How does a protein grip a surface that is part strand and part helix, with charged side chains lying among oily ones? A strand edge offers backbone hydrogen bonds, charges need suitable partners, and nonpolar patches need cover of the right shape. The target here is the anti-sigma F factor antagonist from Eubacteriales, and the binder is a nanobody.

Target sequence: MQTYLDFQMKDDVLIVNIVGDLDHHQATQAREEIDRTIEAFKSKNLILDFSKVEFMDSSGIGVVMGRYNKVKEKGGEILIIGCSKYVKLILEMAGIFTIIRYCESLNEALEKFQAMEEQREVSGNDK

Starting nanobody: EVQLVESGGGLVQPGGSLRLSCTTSTSILLAGLMGWYRQAPGKQRELVASITLGGSTDYADSMKGRFTISRDNARNTVFLEMNNLTTEDTAVYYCNAVIQRGPNLYRSYWGQGTQVTVSS

Computed backbone of the complex, before any changes:
């Protein structure tokens, strides 16, 4: 099955909807596409939407971890939404949810970004 | 449906030059990001160069100084000028575009590819 990416921008959040399988071949291509799109749109924050991922092997963990590292380098945050039971289990067993928050829906994720921004502003920028 | 058509590939001797073109079937002004990738036999697809609607470019390290990406919005075309080619540049070159499909909605599209062969 051909895998493709849909992107959506909301303020400074890039929302990536992965459609199809996320095997080794597709994961390598997706990493590059997502990274280039982050740079092109100058987004600091990222949502990975797995709601249309039908199959994922361990290569999908690399897509998540690589994007986590890239987003953190830019001082941003990453959230994951829409996982099937199977995909969620894979990511959980890989320890992903110890460092990346999972949300049930796009609206919930956007609300959490709003809350995170409010917490950051209250804490100030004493650097 | 959005179509990306690559052209300009072919056979060239080492040290030679080629200019690849990628034309979109929709307005290139809807493409916030376009780029060229390549895939050599037995290798994974890798970024060569990308360009934003605003003209900002990015190049893979191994291509710097030899390859130039540019876009011609009036012709809905993105170009890749390749100079000082070596046999290591032999690959199928693919055009990629992230094209606006609605308010704040974009989709990634790929062309069919064009073969570049560098051989004496």
């Amino acid at each position: 099955m051909q895998t493709y990416l849909d992107f959506q921008m909301k303020d400074d959040v890039l929302i990536v909807n992965i459609v199809g399988d996320l095997d080794h071949h597709q994961a390598t291509q997706a990493r590059e596409e997502i990274d280039r799109t982050i740079e092109a749109f100058k987004s600091k924050n990222l949502i990975l939407d797995f709601s249309k991922v039908e199959f994922m092997d361990s290569s999908g963990i690399g897509v998540v971890m690589g994007r986590y590292n890239k987003v953190k380098e830019k001082g941003g945050e990453i959230l994951i939404i829409g996982c099937s039971k199977y995909v969620k289990l894979i990511l959980e067993m890989a320890g992903i949810f110890t460092i990346i928050r999972y949300c049930e829906s796009l609206n919930e994720a956007l609300e959490k970004f709003q809350a995170m921004e409010e917490q950051r502003e209250v804490s100030g920028n004493d650097k | 449906e959005v179509q990306l058509v690559e052209s300009g590939g072919g056979l060239v001797q080492p040290g030679g030059s080629l200019r690849l073109s990628c034309t979109t079937s929709t307005s290139i002004l809807l493409a916030g990001l376009m780029g060229w990738y390549r895939q050599a036999p037995g290798k994974q697809r890798e970024l060569v160069a990308s360009i934003t609607l605003g003209g900002s470019t990015d190049y893979a390290d191994s291509m710097k100084g030899r390859f130039t990406i540019s876009r011609d919005n009036a012709r809905n075309t993105v170009f890749l000028e390749m100079n000082n080619l070596t046999t290591e540049d032999t690959a199928v070159y693919y055009c990629n575009a992230v094209i606006q499909r609605g308010p704040n909605l974009y989709r990634s599209y790929w062309g069919q590819g064009t073969q570049v062969t560098v051989s004496s």

Numbering runs sequentially along each chain, with no antibody scheme. Every structure and binding outcome here is computed, not measured.

At the start, the nanobody's CDR3 pairs with the target strand spanning Y4 to M9, while CDR1, CDR2 and the framework meet the helical surface from H24 to F41. Each design makes substitutions in the parent sequence, the best nanobody so far, and is compared with it.

## Positions 96 and 108

In CDR3, N96 grazes target E33, while S108 hydrogen-bonds to E33 and pairs backbones with target L5. What does N96M/S108V do?

Predicted affinity is much lower, and the model finds no reliable placement. Neither new side chain can donate a hydrogen bond to E33, which may leave that carboxylate poorly partnered.

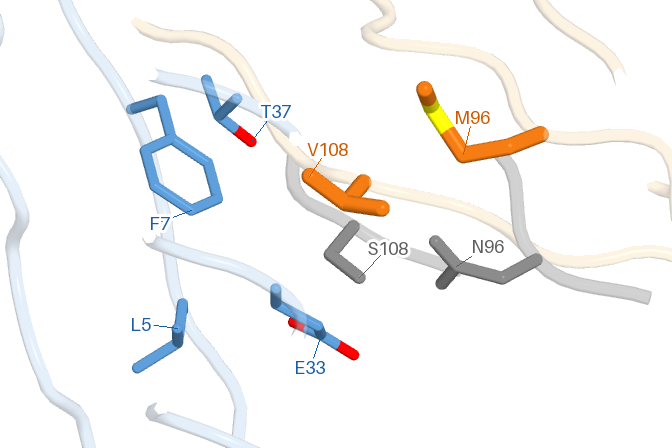
N96M/S108V near target L5, F7, E33 and T37, with old side chains gray, new ones orange and target residues blue. Here and below, any dashes link polar atoms that lie close in one sampled model; some don't hold up in repeat predictions, and the text doesn't count them.

## Positions 33 and 96

L33 in CDR1 rests on target R36, T37 and A40, and N96 lies beside target E33. How does L33T/N96E fare?

It is far less likely to bind, by the model, with no convincing pose. Threonine offers the helix less nonpolar surface, and glutamate brings a negative charge near E33. Either could be responsible.

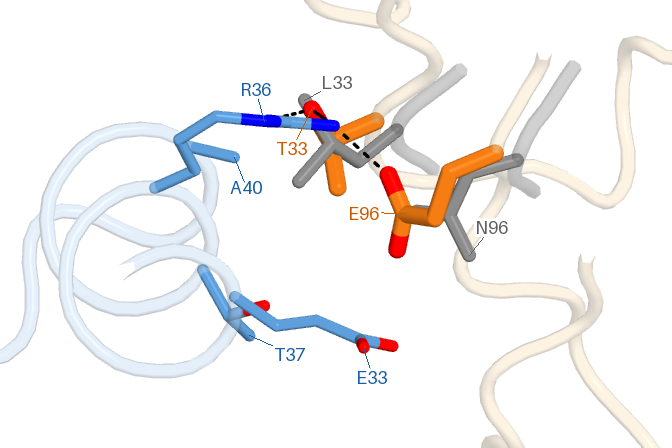
L33T/N96E with target E33, R36, T37 and A40.

## Neighbors in CDR1

G32 hardly reaches target F41, while L33 covers the helix beside it. What should we expect from G32R/L33I?

The pair is computed to be favorable and enters the parent sequence. R32 lies against F41 and hydrogen-bonds to the backbone of target A40, while I33 keeps contact with target R36 and A40. Filling the space glycine left open probably helps, though the two substitutions are not tested separately.

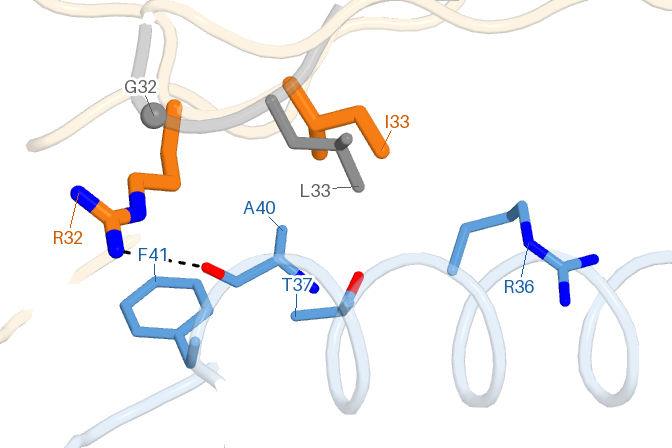
G32R/L33I with target R36, T37, A40 and F41.

## Positions 98 and 107

V98 sits against target F7, and R107 lies on target Y4 and forms a salt bridge with D6. What happens with V98R/R107N?

This is expected to reduce affinity sharply, and the binding mode becomes uncertain. Asparagine cannot form the salt bridge, and a long, charged side chain may fit badly where valine met an aromatic ring.

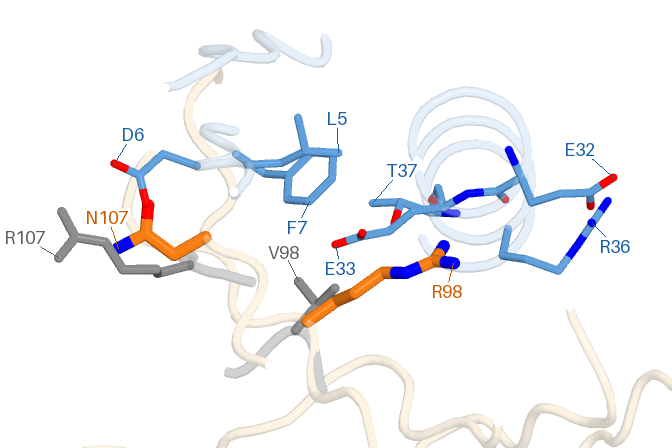
V98R/R107N laid onto the parent's pose, with target residues including D6, F7 and E33.

## The helix and the strand

I33 touches target R36 and A40, while R107 engages target Y4 and D6. Where does I33T/R107G lead?

Predicted affinity falls steeply, with no dependable pose. Glycine removes the side chain that met Y4 and D6, and threonine offers less cover to the helix, so both parts of the site may suffer.

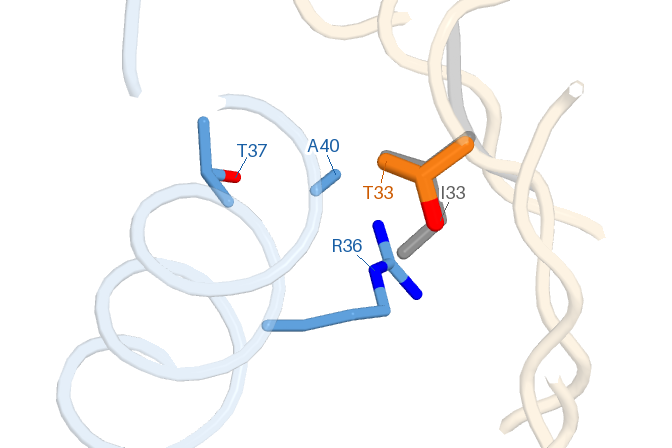
I33T with target R36, T37 and A40.

## Positions 106 and 108

Y106 pairs backbones with target F7 and leans on F41, while S108 meets target L5 and E33. How does the model judge Y106K/S108D?

It finds the design much less likely to bind and cannot settle on a complex. Lysine gives up the ring against F41, and aspartate probably repels E33, to which serine could donate a hydrogen bond.

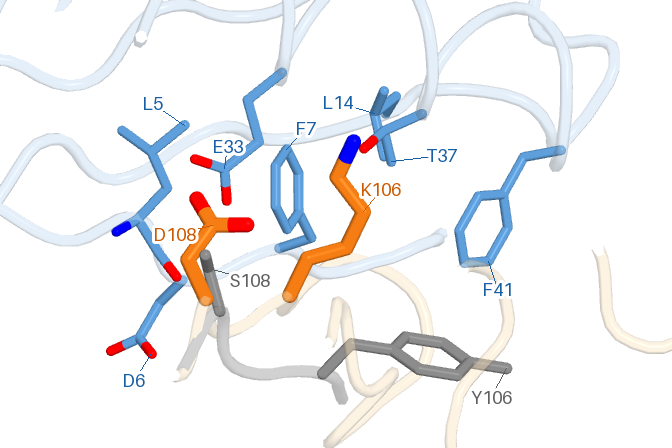
Y106K/S108D laid onto the parent's pose, with target residues including L5, F7, E33 and F41.

## Along CDR3

N104, Y106 and S108 pair backbones with target M9, F7 and L5, respectively, and N96 borders target E33. What follows from N96Y/N104G/Y106Q/S108G?

The combination is computed to be strongly unfavorable, leaving no trustworthy pose. Backbone bonds need no particular side chain in principle, but glycines may loosen the strand that presents them. The tyrosine ring at 106 also goes, so no single cause can be assigned.

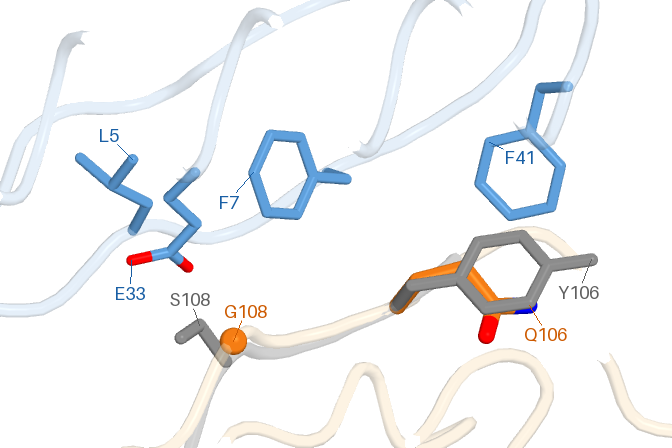
Y106Q/S108G with target L5, F7, E33 and F41.

## Leucine and glutamine

I33 rests on target R36 and A40, and R107 bridges to target D6. What is the effect of I33L/R107Q?

The design is far less likely to bind, by the model, and has no clear docking position. Leucine served at 33 in the starting nanobody, so suspicion falls on glutamine, which can hydrogen-bond but has no charge to offer D6.

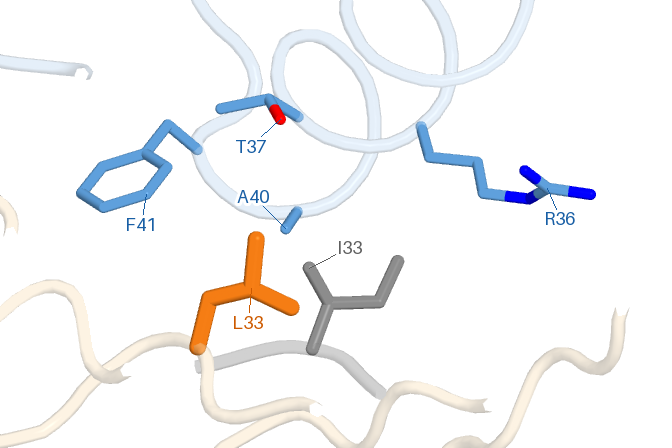
I33L with target R36, T37, A40 and F41.

## Positions 32 and 50

R32 contacts target F41 and the A40 backbone, while S50 in CDR2 only brushes target R36. What comes of R32I/S50T?

Predicted affinity is higher, and both substitutions join the parent sequence. I32 loses the hydrogen bond but nestles against A40 and F41, and T50 now presses on R36. Threonine's extra methyl group may suit the hydrocarbon stem of that arginine, although either substitution could supply the gain.

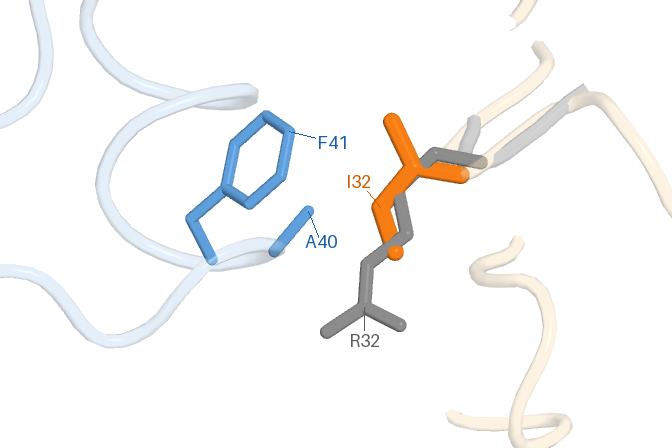
R32I with target A40 and F41.

## Positions 102 and 105

G102 makes no lasting target contact, and L105 just skims target F7. What does G102A/L105K bring?

Predicted affinity is essentially unchanged, so the parent sequence stays. K105 reaches target Q8, while A102 remains clear of the target. Elsewhere, nanobody W110 gains a hydrogen bond to target E33, but I32 and S108 lose packing against target A40 and L5, respectively. The gains and losses may cancel.

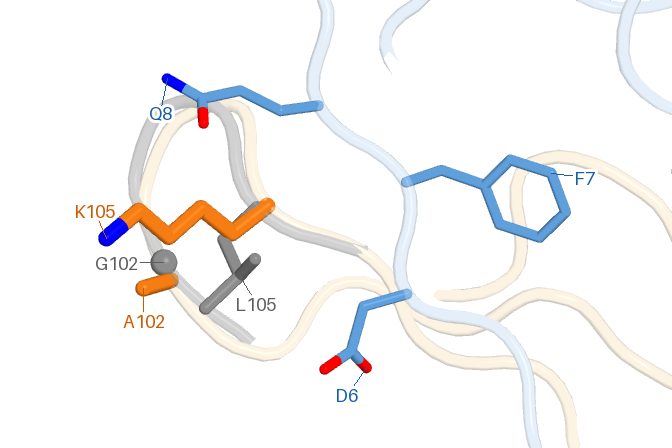
G102A/L105K with target D6, F7 and Q8.

## Two tyrosines

In this parent, N104 lightly touches target F7, Q8 and M9, while R107 holds target Y4 and D6. How does N104Y/R107Y turn out?

A large reduction in affinity is expected, and no credible pose emerges. All four replacements tried at 107 remove its charge, and all accompany steep predicted losses. That points to the salt bridge, though each came with another substitution.

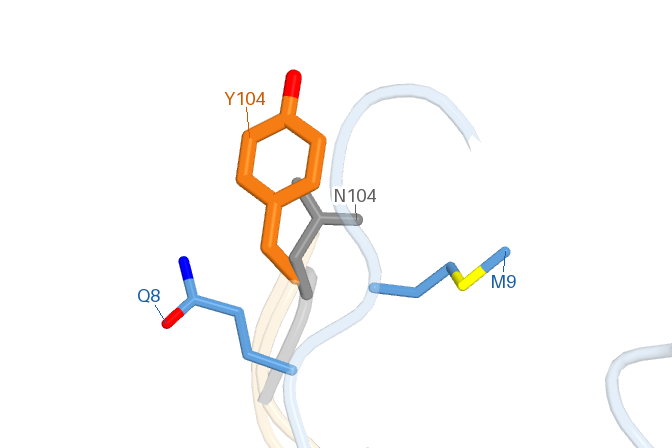
N104Y with target Q8 and M9.

## Within CDR2

T50 lies on target R36, and T52 on target A40. What does the model make of T50S/T52R?

The pair is computed to be unfavorable and is set aside. R52 forms a salt bridge with target E39 in place of the A40 contact, and S50 scarcely reaches R36. Among other shifts, nanobody N96 loses a hydrogen bond to target E33. A new salt bridge, probably exposed to water, apparently does not repay the lost close contacts.

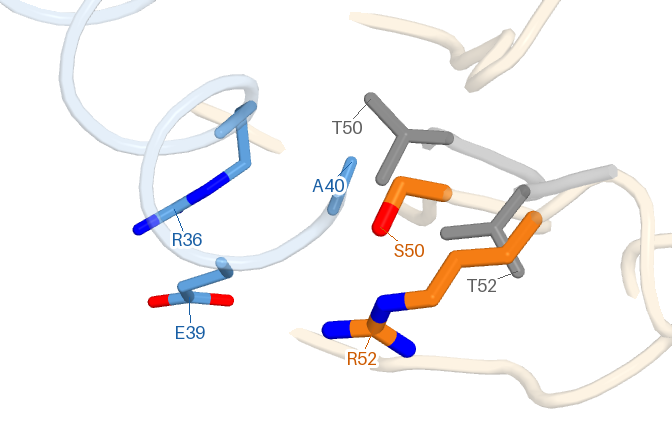
T50S/T52R with target R36, E39 and A40.

## Neighbors in CDR3

L105 has only a glancing contact with target F7, whereas Y106 bonds to the F7 backbone and rests on target F41. What about L105H/Y106Q?

Predicted affinity is far lower, with no well-defined complex. Position 105 has already accepted lysine, which makes the loss of the ring at 106 the likelier cause.

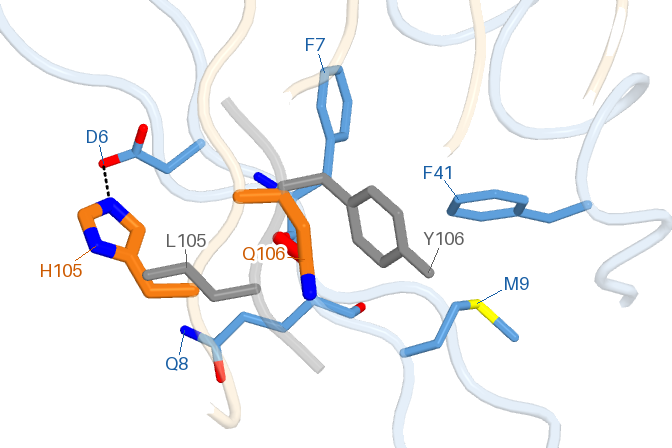
L105H/Y106Q with target residues including F7, Q8 and F41.

## Positions 33 and 106

I33 covers target R36 and A40, close to where Y106 meets target F41. How does I33E/Y106G compare?

By the model, binding is much less likely, and the nanobody's placement is unresolved. Glutamate might seem a partner for R36, but it also puts charge on a patch that isoleucine covered with hydrocarbon. Glycine removes the nearby ring, so the pair probably strips away much of the nonpolar contact.

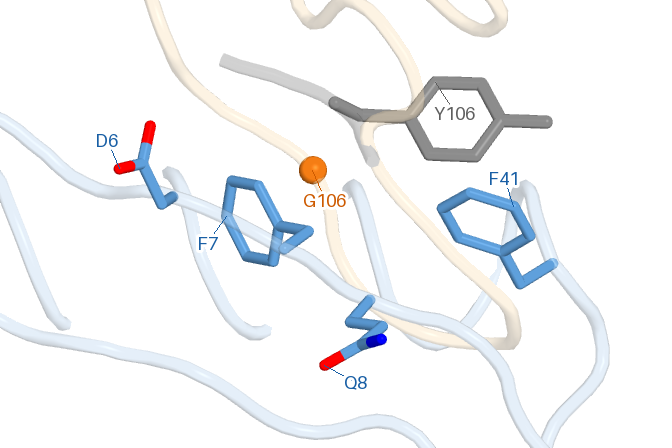
Y106G laid onto the parent's pose, with target D6, F7, Q8 and F41.

## CDR1 and CDR3 together

L30 and G102 make no regular target contact, I32 touches target A40 and F41, and L105 grazes target F7. What results from L30I/I32R/G102A/L105K?

These substitutions are expected to enhance affinity, and the design becomes the parent sequence. R32 rests on F41 and K105 on target Q8, while I30 and A102 stay off the target. Other shifts include nanobody N104 packing against target M9, and I33 trading target R36 for T37. Since G102A/L105K alone was neutral, the gain seems to need L30I, I32R or both, though the contacts do not show why.

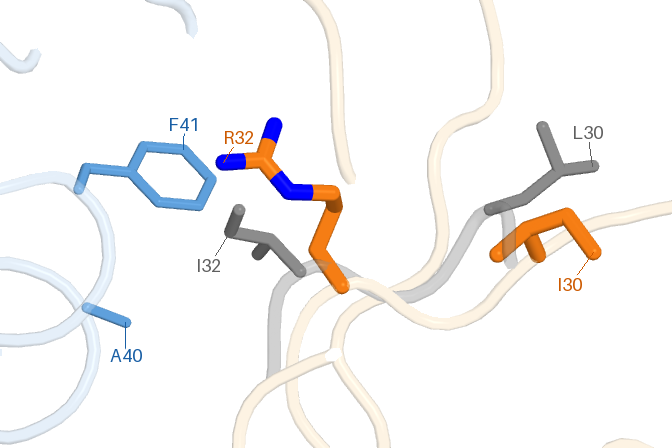
L30I/I32R with target A40 and F41.

## Positions 28, 32, 33 and 104

I28 has no persistent target contact, R32 touches target F41, and I33 covers target T37, A40 and F41. N104 pairs backbones with target M9 and packs against it. What does I28S/R32Y/I33L/N104G do?

The design is less likely to bind, by the model, and is dropped. Y32 still meets F41, L33 touches target R36 and A40, and S28 stays clear. G104 keeps the backbone bond but loses the packing on M9. Thinner contact at 33 or 104 may contribute.

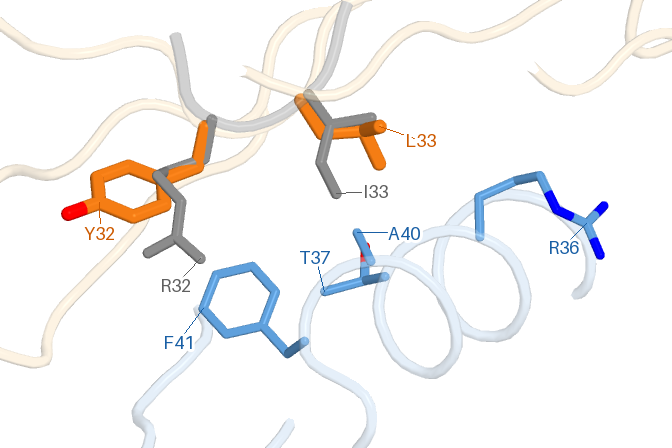
R32Y/I33L with target R36, T37, A40 and F41.

## Positions 102 and 104

A102 sits off the target, while N104 meets target M9 through both a backbone bond and packing. What is the outcome of A102G/N104G?

Predicted affinity is much lower, so the parent sequence stands. G104 retains the backbone bond and loses the packing, and G102 makes no stable contact. That small change hardly explains so large a drop. Earlier parents tolerated G102, but two nearby glycines may make the loop too flexible.

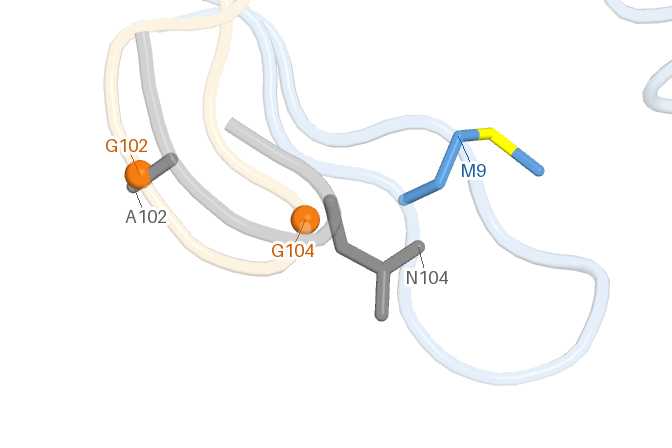
A102G/N104G with target M9.

## What this target wants

The best design overall carries L30I/G32R/L33I/S50T/G102A/L105K relative to the start. Its predicted affinity is much higher, although confidence in the modelled interface is only moderate.

Final nanobody: EVQLVESGGGLVQPGGSLRLSCTTSTSILIARIMGWYRQAPGKQRELVATITLGGSTDYADSMKGRFTISRDNARNTVFLEMNNLTTEDTAVYYCNAVIQRAPNKYRSYWGQGTQVTVSS

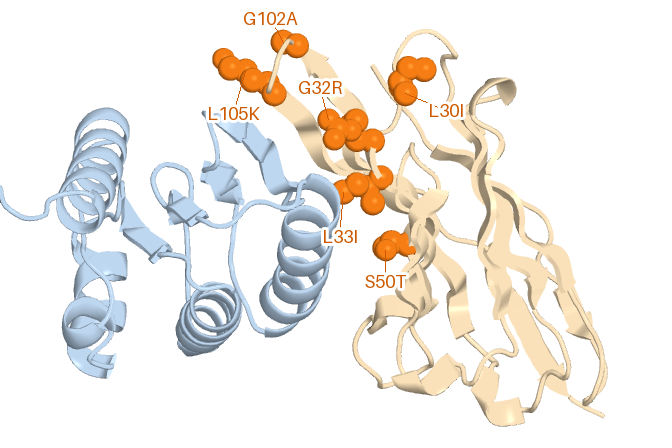
The final complex, with the target pale blue, the nanobody pale orange and side chains that differ from the start as orange spheres.

Along the target's strand, the predictions favor a CDR3 that pairs backbones through N104, Y106 and S108. They favor an aromatic ring at 106 for target F7 and F41, a positive charge at 107 for target D6, and a small hydrogen-bond donor at 108 for target E33. Compact V98 covers target F7, and N96 is best kept beside E33.

On the helices, they favor a nonpolar side chain at 33, arginine or isoleucine at 32 against target F41, and threonines at 50 and 52 against target R36 and A40. Nanobody D58 bridges to target R36, and framework residues Y37, Q44, R45, L47 and W110 complete the interface, though none of these was varied.

The predictions argue against acids near target E33, polar residues at nanobody position 33, loss of the ring at 106 or the charge at 107, and added glycines in CDR3. Because every design changes several residues, these preferences are inferred from recurring patterns.